Designing a minibinder against a SiaC family protein

One lysine stands out on the surface we are looking at, a lone positive charge in a site otherwise made mostly of acidic and hydrophobic side chains. It belongs to our target, a SiaC family regulatory phosphoprotein domain-containing protein from Cytophagales.

The target sequence, possibly one domain of the protein, is: MQTLIIEPSAKSPKVNFDQQTGVLELFGKSIPENAHDLYMPLLQWLDEYVQMPAPNTVFLFKLSYFNSSSTEYILEIMKRLETMHGKGHRVEVKWFHDQDDEDMEQVGADFRMMLQLPIDMVVNEDDEDELPARW

Our starting minibinder, 80 residues long, is: SPDDLVRFAQEVGRRAAAGLYGGEPLSEAERELAREKFRPLEERPPPKTPRGRRRKARIAEIALLLFQSDYADLRAREAQ

Folding the sequences together gives this model.
């Protein structure tokens, strides 16, 4: 199936979903006026993908922010990945957050608590070039 | 408000566990689904800080969305 590539805008993330590699990426900010129109192509792509997934699937969740209307669709993505994982497919999520973004870190931790899906919390690499934060 | 979302989600969870959701009687499987999805919210103590209130509201939102989605799936299977 064709790679799903969507260019970012001020209000919508970059999307790169690649069936050949099993790498699924969301990057940027998600504050769409119409979350349904943004996310339905992603869910439709995923519904086809799960029928014949790559040997290993990794979802790179790299949103720095998302609004409440996006939450429903992010959970629908996660639910499809959870179903694949429950069927025995190799699936993981990497939830990226800035080192000082306690809110985004906590959102990822709450999703991890409520889903039966491997979610790994990852500090964004740009923060790894800095000295350790002092409290 | 975060507190309004929590109160709404708690009410939905209580009614669904008692067999009432969306104007429909619920099967025992659907009632158990409600208990499962809303348990993390039900078990949380009242928050004492603004951050704690936001977190409880997020758990409430997730519970509602997961229950709604799984409930719809169960109804689709039962309609077959």
């Amino acid at each position: 199936m064709q790679t799903l590539i969507i260019e970012p805008s001020a209000k919508s993330p970059k999307v790169n979903f690649d069936q050949q590699t099993g790498v699924l990426e969301l990057f940027g900010k998600s504050i769409p006026e119409n979350a349904h129109d943004l996310y339905m192509p992603l869910l439709q792509w995923l519904d086809e993908y799960v029928q014949m997934p790559a040997p290993n699937t990794v979802f790179l969740f790299k949103l720095s922010y998302f609004n409440s209307s996006s939450t429903e669709y992010i959970l629908e993505i996660m639910k499809r990945l959870e179903t694949m994982h429950g069927k025995g497919h190799r699936v993981e999520v990497k939830w990226f957050h800035d080192q000082d973004d306690e809110d985004m870190e906590q959102v990822g931790a709450d999703f991890r608590m409520m889903l039966q899906l491997p979610i790994d919390m990852v500090v964004n690499e740009d923060d790894e070039d800095e000295l350790p934060a002092r409290w | 408000s975060p507190d309004d979302l929590v109160r709404f989600a708690q009410e939905v969870g209580r009614r669904a566990a008692a067999g009432l959701y969306g104007g429909e009687p619920l099967s025992e499987a659907e009632r158990e689904l409600a208990r499962e999805k809303f348990r993390p919210l039900e078990e949380r103590p009242p928050p004492k800080t603004p951050r704690g209130r936001r977190r409880k509201a997020r758990i409430a939102e997730i519970a509602l969305l997961l229950f709604q989605s799984d409930y719809a799936d169960l109804r689709a299977r039962e309609a077959q």

The structures here are computed, and every effect on binding is a model's judgment of the interface, with nothing measured.

That lysine is target K79, and binder S69, D70 and D73 gather around it. They lie on the binder's third helix, which also sets I59, I62, L65 and L66 against a hydrophobic patch around target L75, F111 and M114. Earlier in that helix, R51, R55 and R58 face the target's acidic E102 and D110.

We begin with R58L. This third-helix arginine rests against target Q106 and V107 and forms a salt bridge with D110. The candidate is predicted to bind worse than the start, so we leave it. The model cannot place it reliably, but leucine has no charge to offer D110, which is a plausible cause.

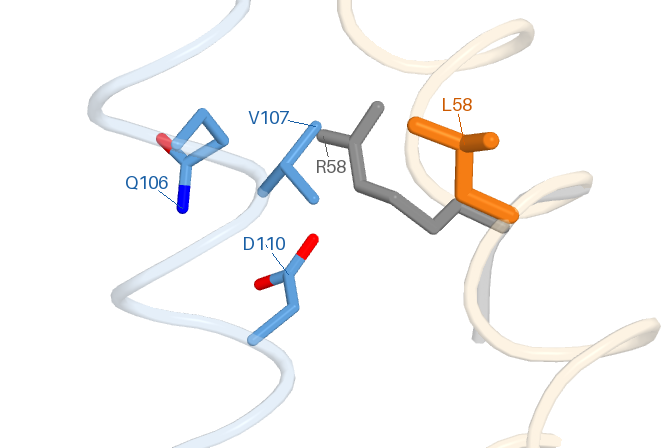
R58L is laid onto the earlier pose near target Q106, V107 and D110, with the old side chain gray, the new one orange and target residues blue. The close-ups each come from a single predicted structure, whose polar contacts are dashed; the description keeps to bonds found in a majority of the models.

Two turns back, R51H changes an arginine that lies against target E102 and pairs with its charge. Predicted affinity falls steeply, and R51 stays. We have no dependable structure to read, though histidine, being shorter and mostly neutral, probably cannot maintain that salt bridge.

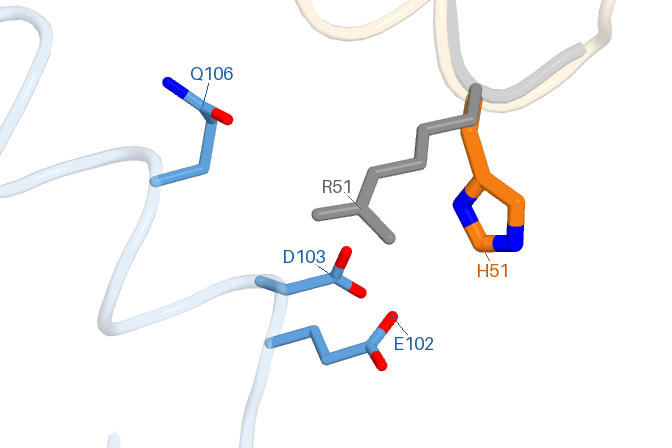
R51H is overlaid on the earlier pose beside target E102, D103 and Q106.

Now consider S69E, toward the other end of the helix, where the serine hydrogen bonds to target E76 and K79. This candidate ranks far lower and is dropped. Its placement is uncertain. Glutamate could in principle pair with the lysine, but it also brings extra bulk and a negative charge next to E76, and those costs may dominate.

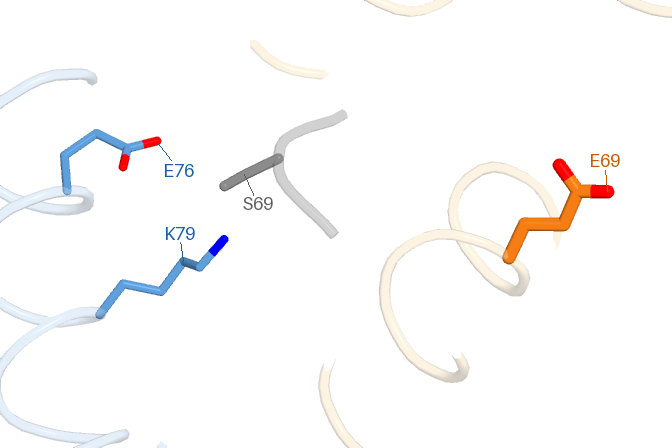
S69E is superimposed on the earlier pose with target E76 and K79.

The mutation R44M takes us into a binder loop, where the arginine only grazes target M113. The candidate is predicted to bind far better and becomes the best design so far. Yet the methionine makes no consistent contact with the target, so the contacts do not explain the gain. An effect on the binder's own loop is one possibility.

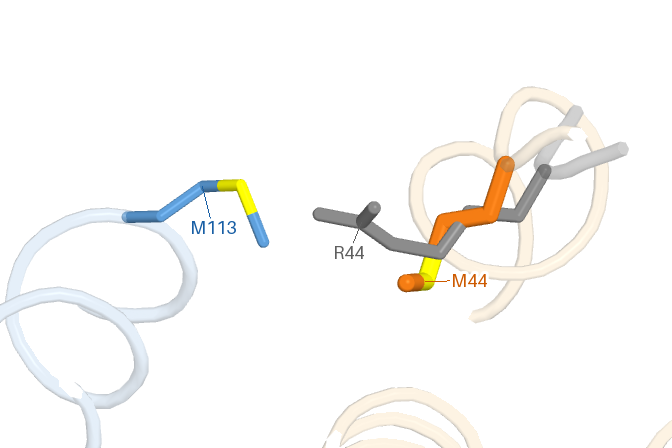
R44M is shown with target M113.

With M44 carried forward, we try P40F in the second helix, where proline sits against target M114. By the model, this candidate is much less likely to bind, and we keep the proline. No clear binding arrangement emerges. Perhaps the aromatic ring needs more room than this spot offers.

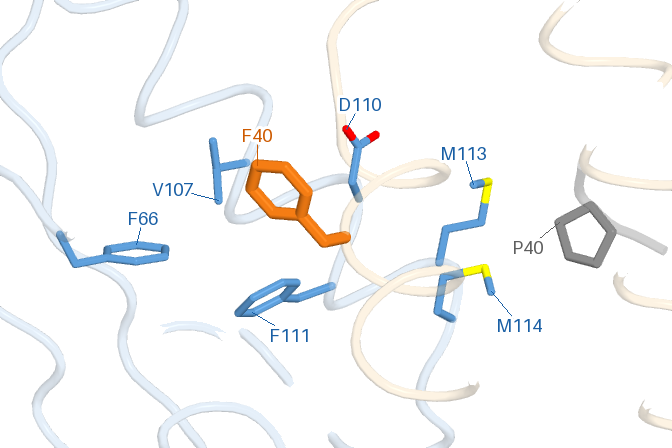
P40F is placed on the earlier pose near target residues including F111, M113 and M114.

Back on the third helix, I62A changes a residue that touches target L75, F111 and M114. It ranks far below the best design so far and is set aside. The model does not settle on a complex, but a single methyl group would presumably leave a gap in the middle of the hydrophobic patch.

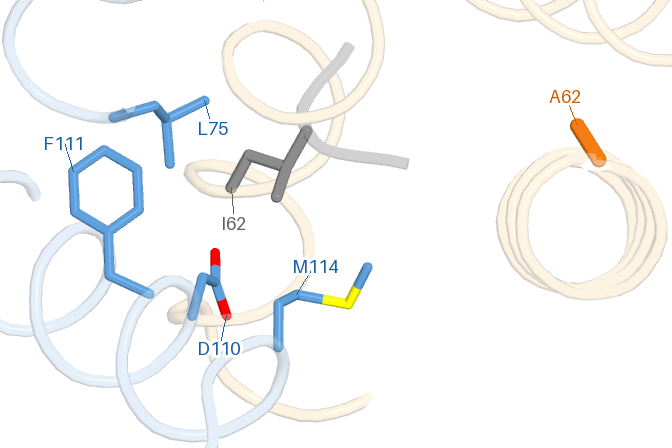
I62A is laid onto the earlier pose among target L75, D110, F111 and M114.

What about R55S? This third-helix arginine leans on target Q106 and D110 and makes a salt bridge with the latter. Predicted affinity drops sharply, so R55 remains. Without a trustworthy structure, we cannot tell whether the cost lies in lost charge, lost packing or serine's weak preference for helices.

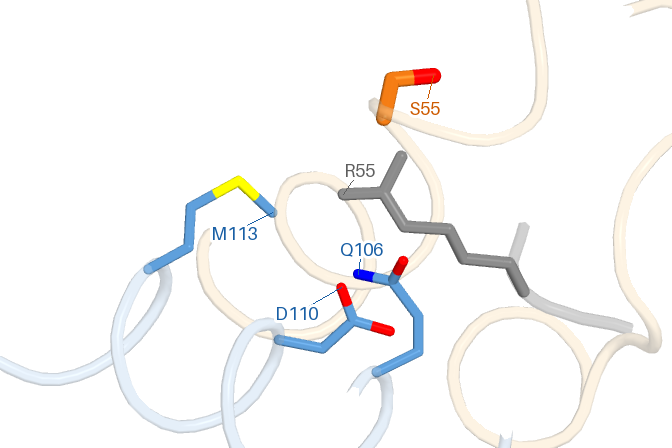
R55S is overlaid on the earlier pose with target Q106, D110 and M113.

The mutation A72R sits farther along that helix, at an alanine with no regular partner on the target. The candidate ranks higher, and R72 joins M44 in the best design so far. The arginine just brushes target E76. Attraction between their opposite charges is a reasonable explanation, although the contact is tenuous in this structure.

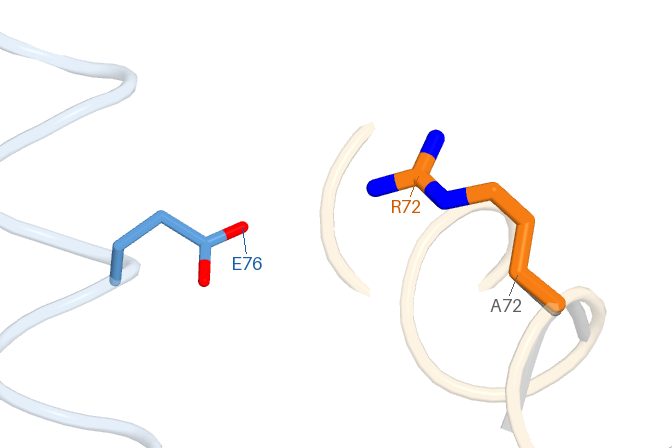
A72R is shown beside target E76.

On that background we make R58M, replacing the arginine that touches target V107 and pairs with D110. This candidate is predicted to bind far worse, and we discard it. Methionine still meets V107, but the salt bridge is gone. Binder I59 also loses target M113, while binder R54 picks up a salt bridge to target D103. Leucine and methionine have now both fared poorly here, which suggests that the charge matters.

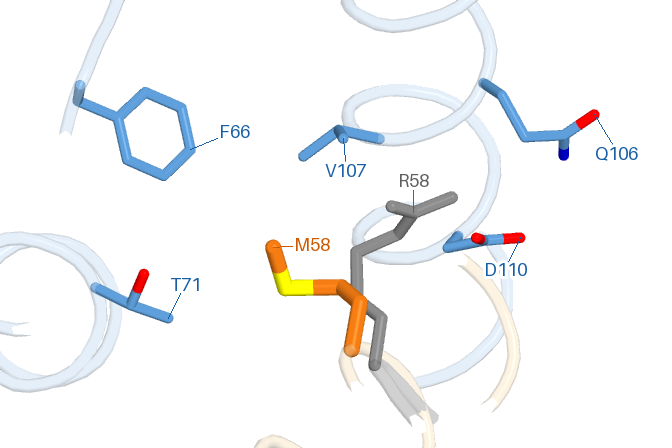
R58M appears with target residues including Q106, V107 and D110.

Next, P40I puts a branched side chain in place of the second-helix proline that contacts target M114. It ranks much lower and is not kept. The model offers no reliable view of its contacts. Taken with phenylalanine, the result suggests that this position depends on proline's compact shape or its effect on the backbone.

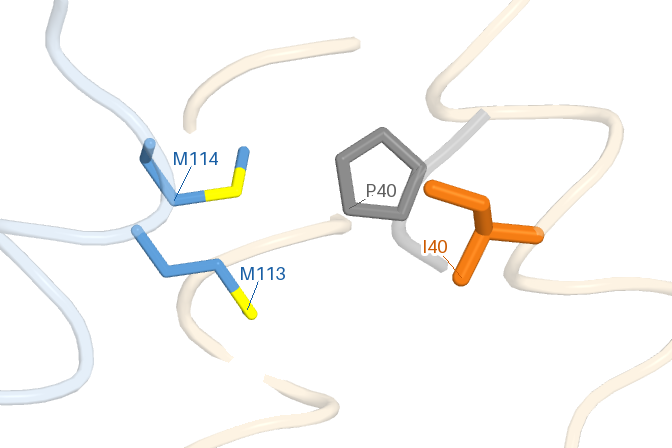
P40I is superimposed on the earlier pose beside target M113 and M114.

About a turn earlier in the second helix, K37R changes a lysine in glancing contact with target M114. Predicted affinity rises sharply, making this the best design so far. The arginine forms a salt bridge with target E82, probably because it reaches farther and offers more hydrogen bond donors for the same charge. Elsewhere, binder S69 gains a backbone hydrogen bond to target K79, while binder R51 loses a hydrogen bond to the backbone of target E102 and binder R55 packs less closely against target D110.

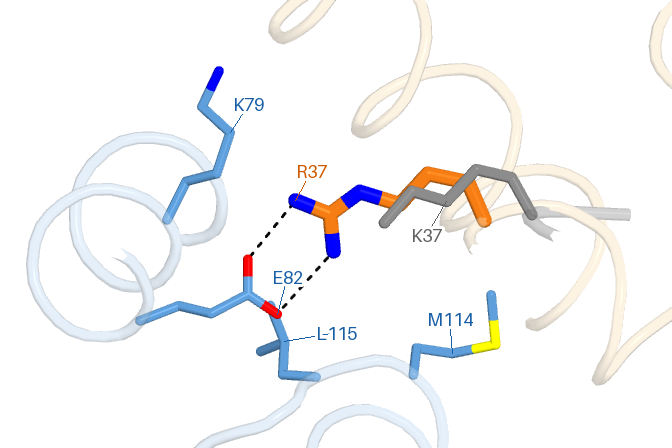
K37R is shown with target K79, E82, M114 and L115.

At the same position, R37V exchanges the arginine paired with target E82 for a short hydrophobic residue. The model finds this candidate far less likely to bind, so R37 stays. Valine only skims target M114. Binder I62 also loses target L75, and binder S69 gives up its backbone hydrogen bond. Lysine and valine together suggest that this position needs both positive charge and reach.

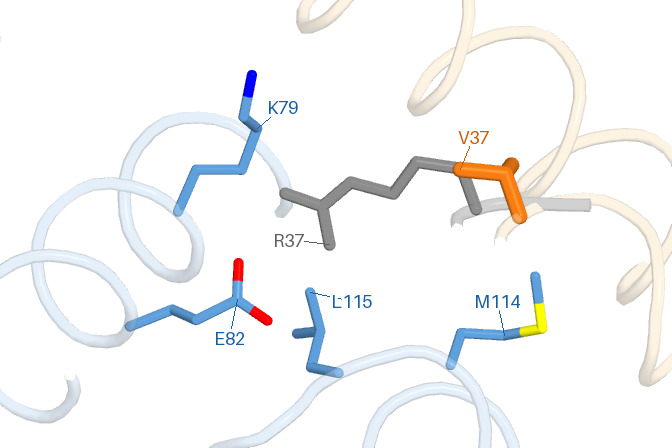
R37V is shown with target K79, E82, M114 and L115.

With I62L we move a branch on the third-helix residue that now nestles among target L75, D110, F111 and M114. Predicted affinity is essentially unchanged, and we stay with isoleucine. Leucine touches the same four residues, while binder P40 and R55 add packing against target M113 and D110, respectively. Set beside alanine, this suggests that hydrophobic volume matters more here than exact shape.

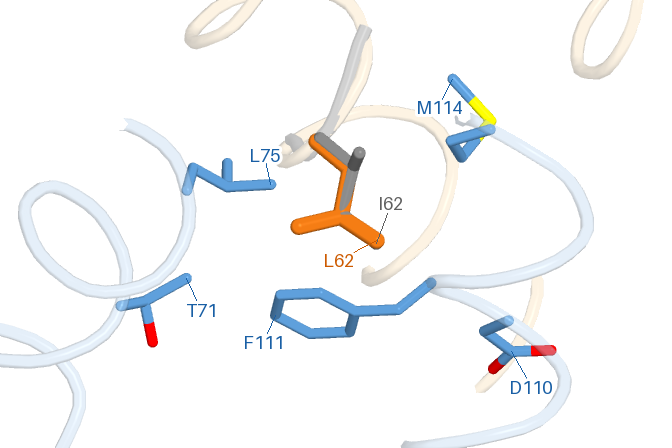
I62L appears among target T71, L75, D110, F111 and M114.

One turn on, L66Y replaces a leucine in contact with target L75, K79, M114 and L115. The candidate is predicted to bind worse and is left behind. Tyrosine keeps K79 and L115 and hydrogen bonds to target E82, but binder R37 loses its salt bridge there. Binder I62 and L65 also lose target L75, although L65 gains target T71. The new hydrogen bond seems a poor trade for what the larger ring disturbs.

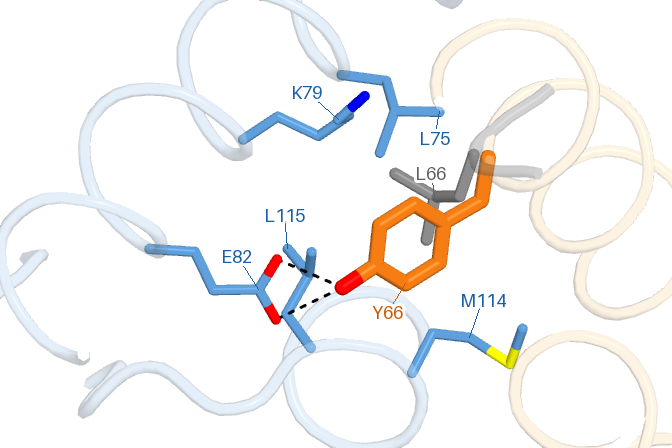
L66Y is shown with target L75, K79, E82, M114 and L115.

The mutation S69R returns us to the serine that hydrogen bonds to target E76 and K79 and lies close against the lysine. This candidate ranks lower, so serine is retained. Arginine makes a salt bridge with E76 but gives up K79, and binder D70 ends up near the like charge of target E82. Binder R58, I62 and L66 each lose some packing, though R37 and R55 gain contacts. Since glutamate also ranks lower here, a small neutral residue that can serve both charges probably fits best.

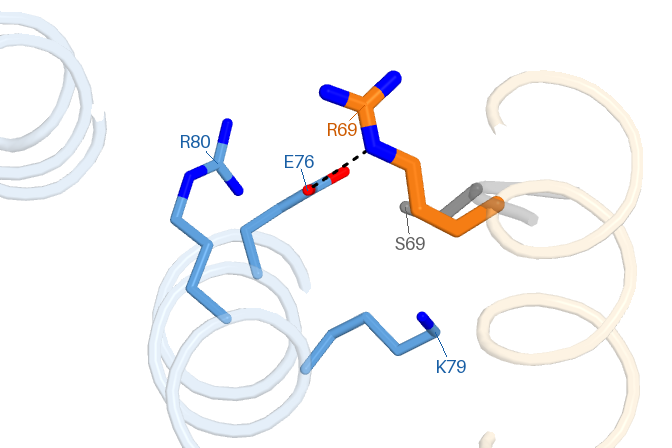
S69R is shown beside target E76, K79 and R80.

Now R55D reverses the charge of a third-helix arginine that forms a salt bridge with target D110. The candidate ranks about level with the best design so far, which we keep. Aspartate rests against target Q106, binder R54 pairs with target D103, and binder P40 gains target M113. These contacts may compensate, so the salt bridge at position 55 looks dispensable. They do not explain why serine, on an earlier background, fares so much worse.

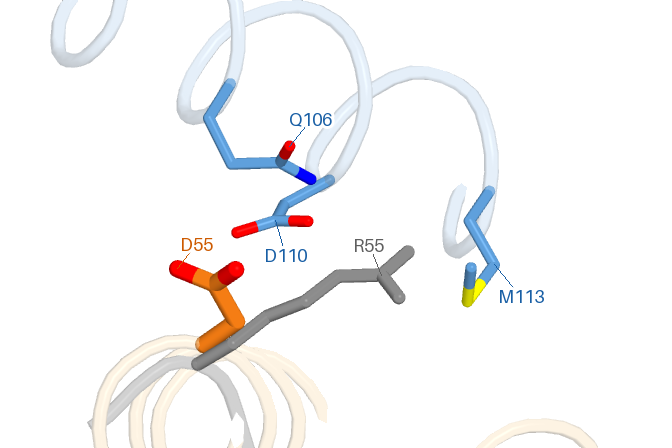
R55D is shown with target Q106, D110 and M113.

The best design overall therefore carries K37R, R44M and A72R. It is predicted to bind far better than the start, and the model is confident in its interface. In that complex, binder R72 forms a salt bridge with target E76, and binder R51 pairs with target D103.

Its sequence is: SPDDLVRFAQEVGRRAAAGLYGGEPLSEAERELARERFRPLEEMPPPKTPRGRRRKARIAEIALLLFQSDYRDLRAREAQ

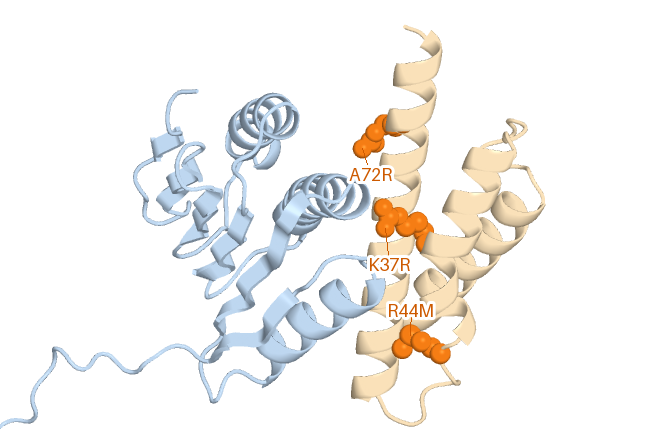
The whole final complex shows the target in pale blue and the binder in pale orange, with side chains that differ from the start as orange spheres.

So what does this target want? The predictions favor a helix that lays aliphatic side chains, at binder positions 59, 62, 65 and 66, across target L75, F111, M113, M114 and L115. Isoleucine or leucine serves at 62, and leucine is preferred to tyrosine at 66. Around that core they favor binder arginines facing target acids: 37 for E82, 51 for E102 or D103, 58 for D110 and 72 for E76. Target K79 is met by a small serine at binder position 69 and aspartates at 70 and 73.

The predictions argue against shrinking binder position 62 to alanine, removing the charge at 37, 51 or 58, putting a long charged residue at 69, or swapping P40 for a bulky hydrophobic one. They also hold two preferences that the contacts alone would not reveal: position 55 accepts arginine or aspartate but disfavors serine, and loop position 44 does much better with methionine than with arginine.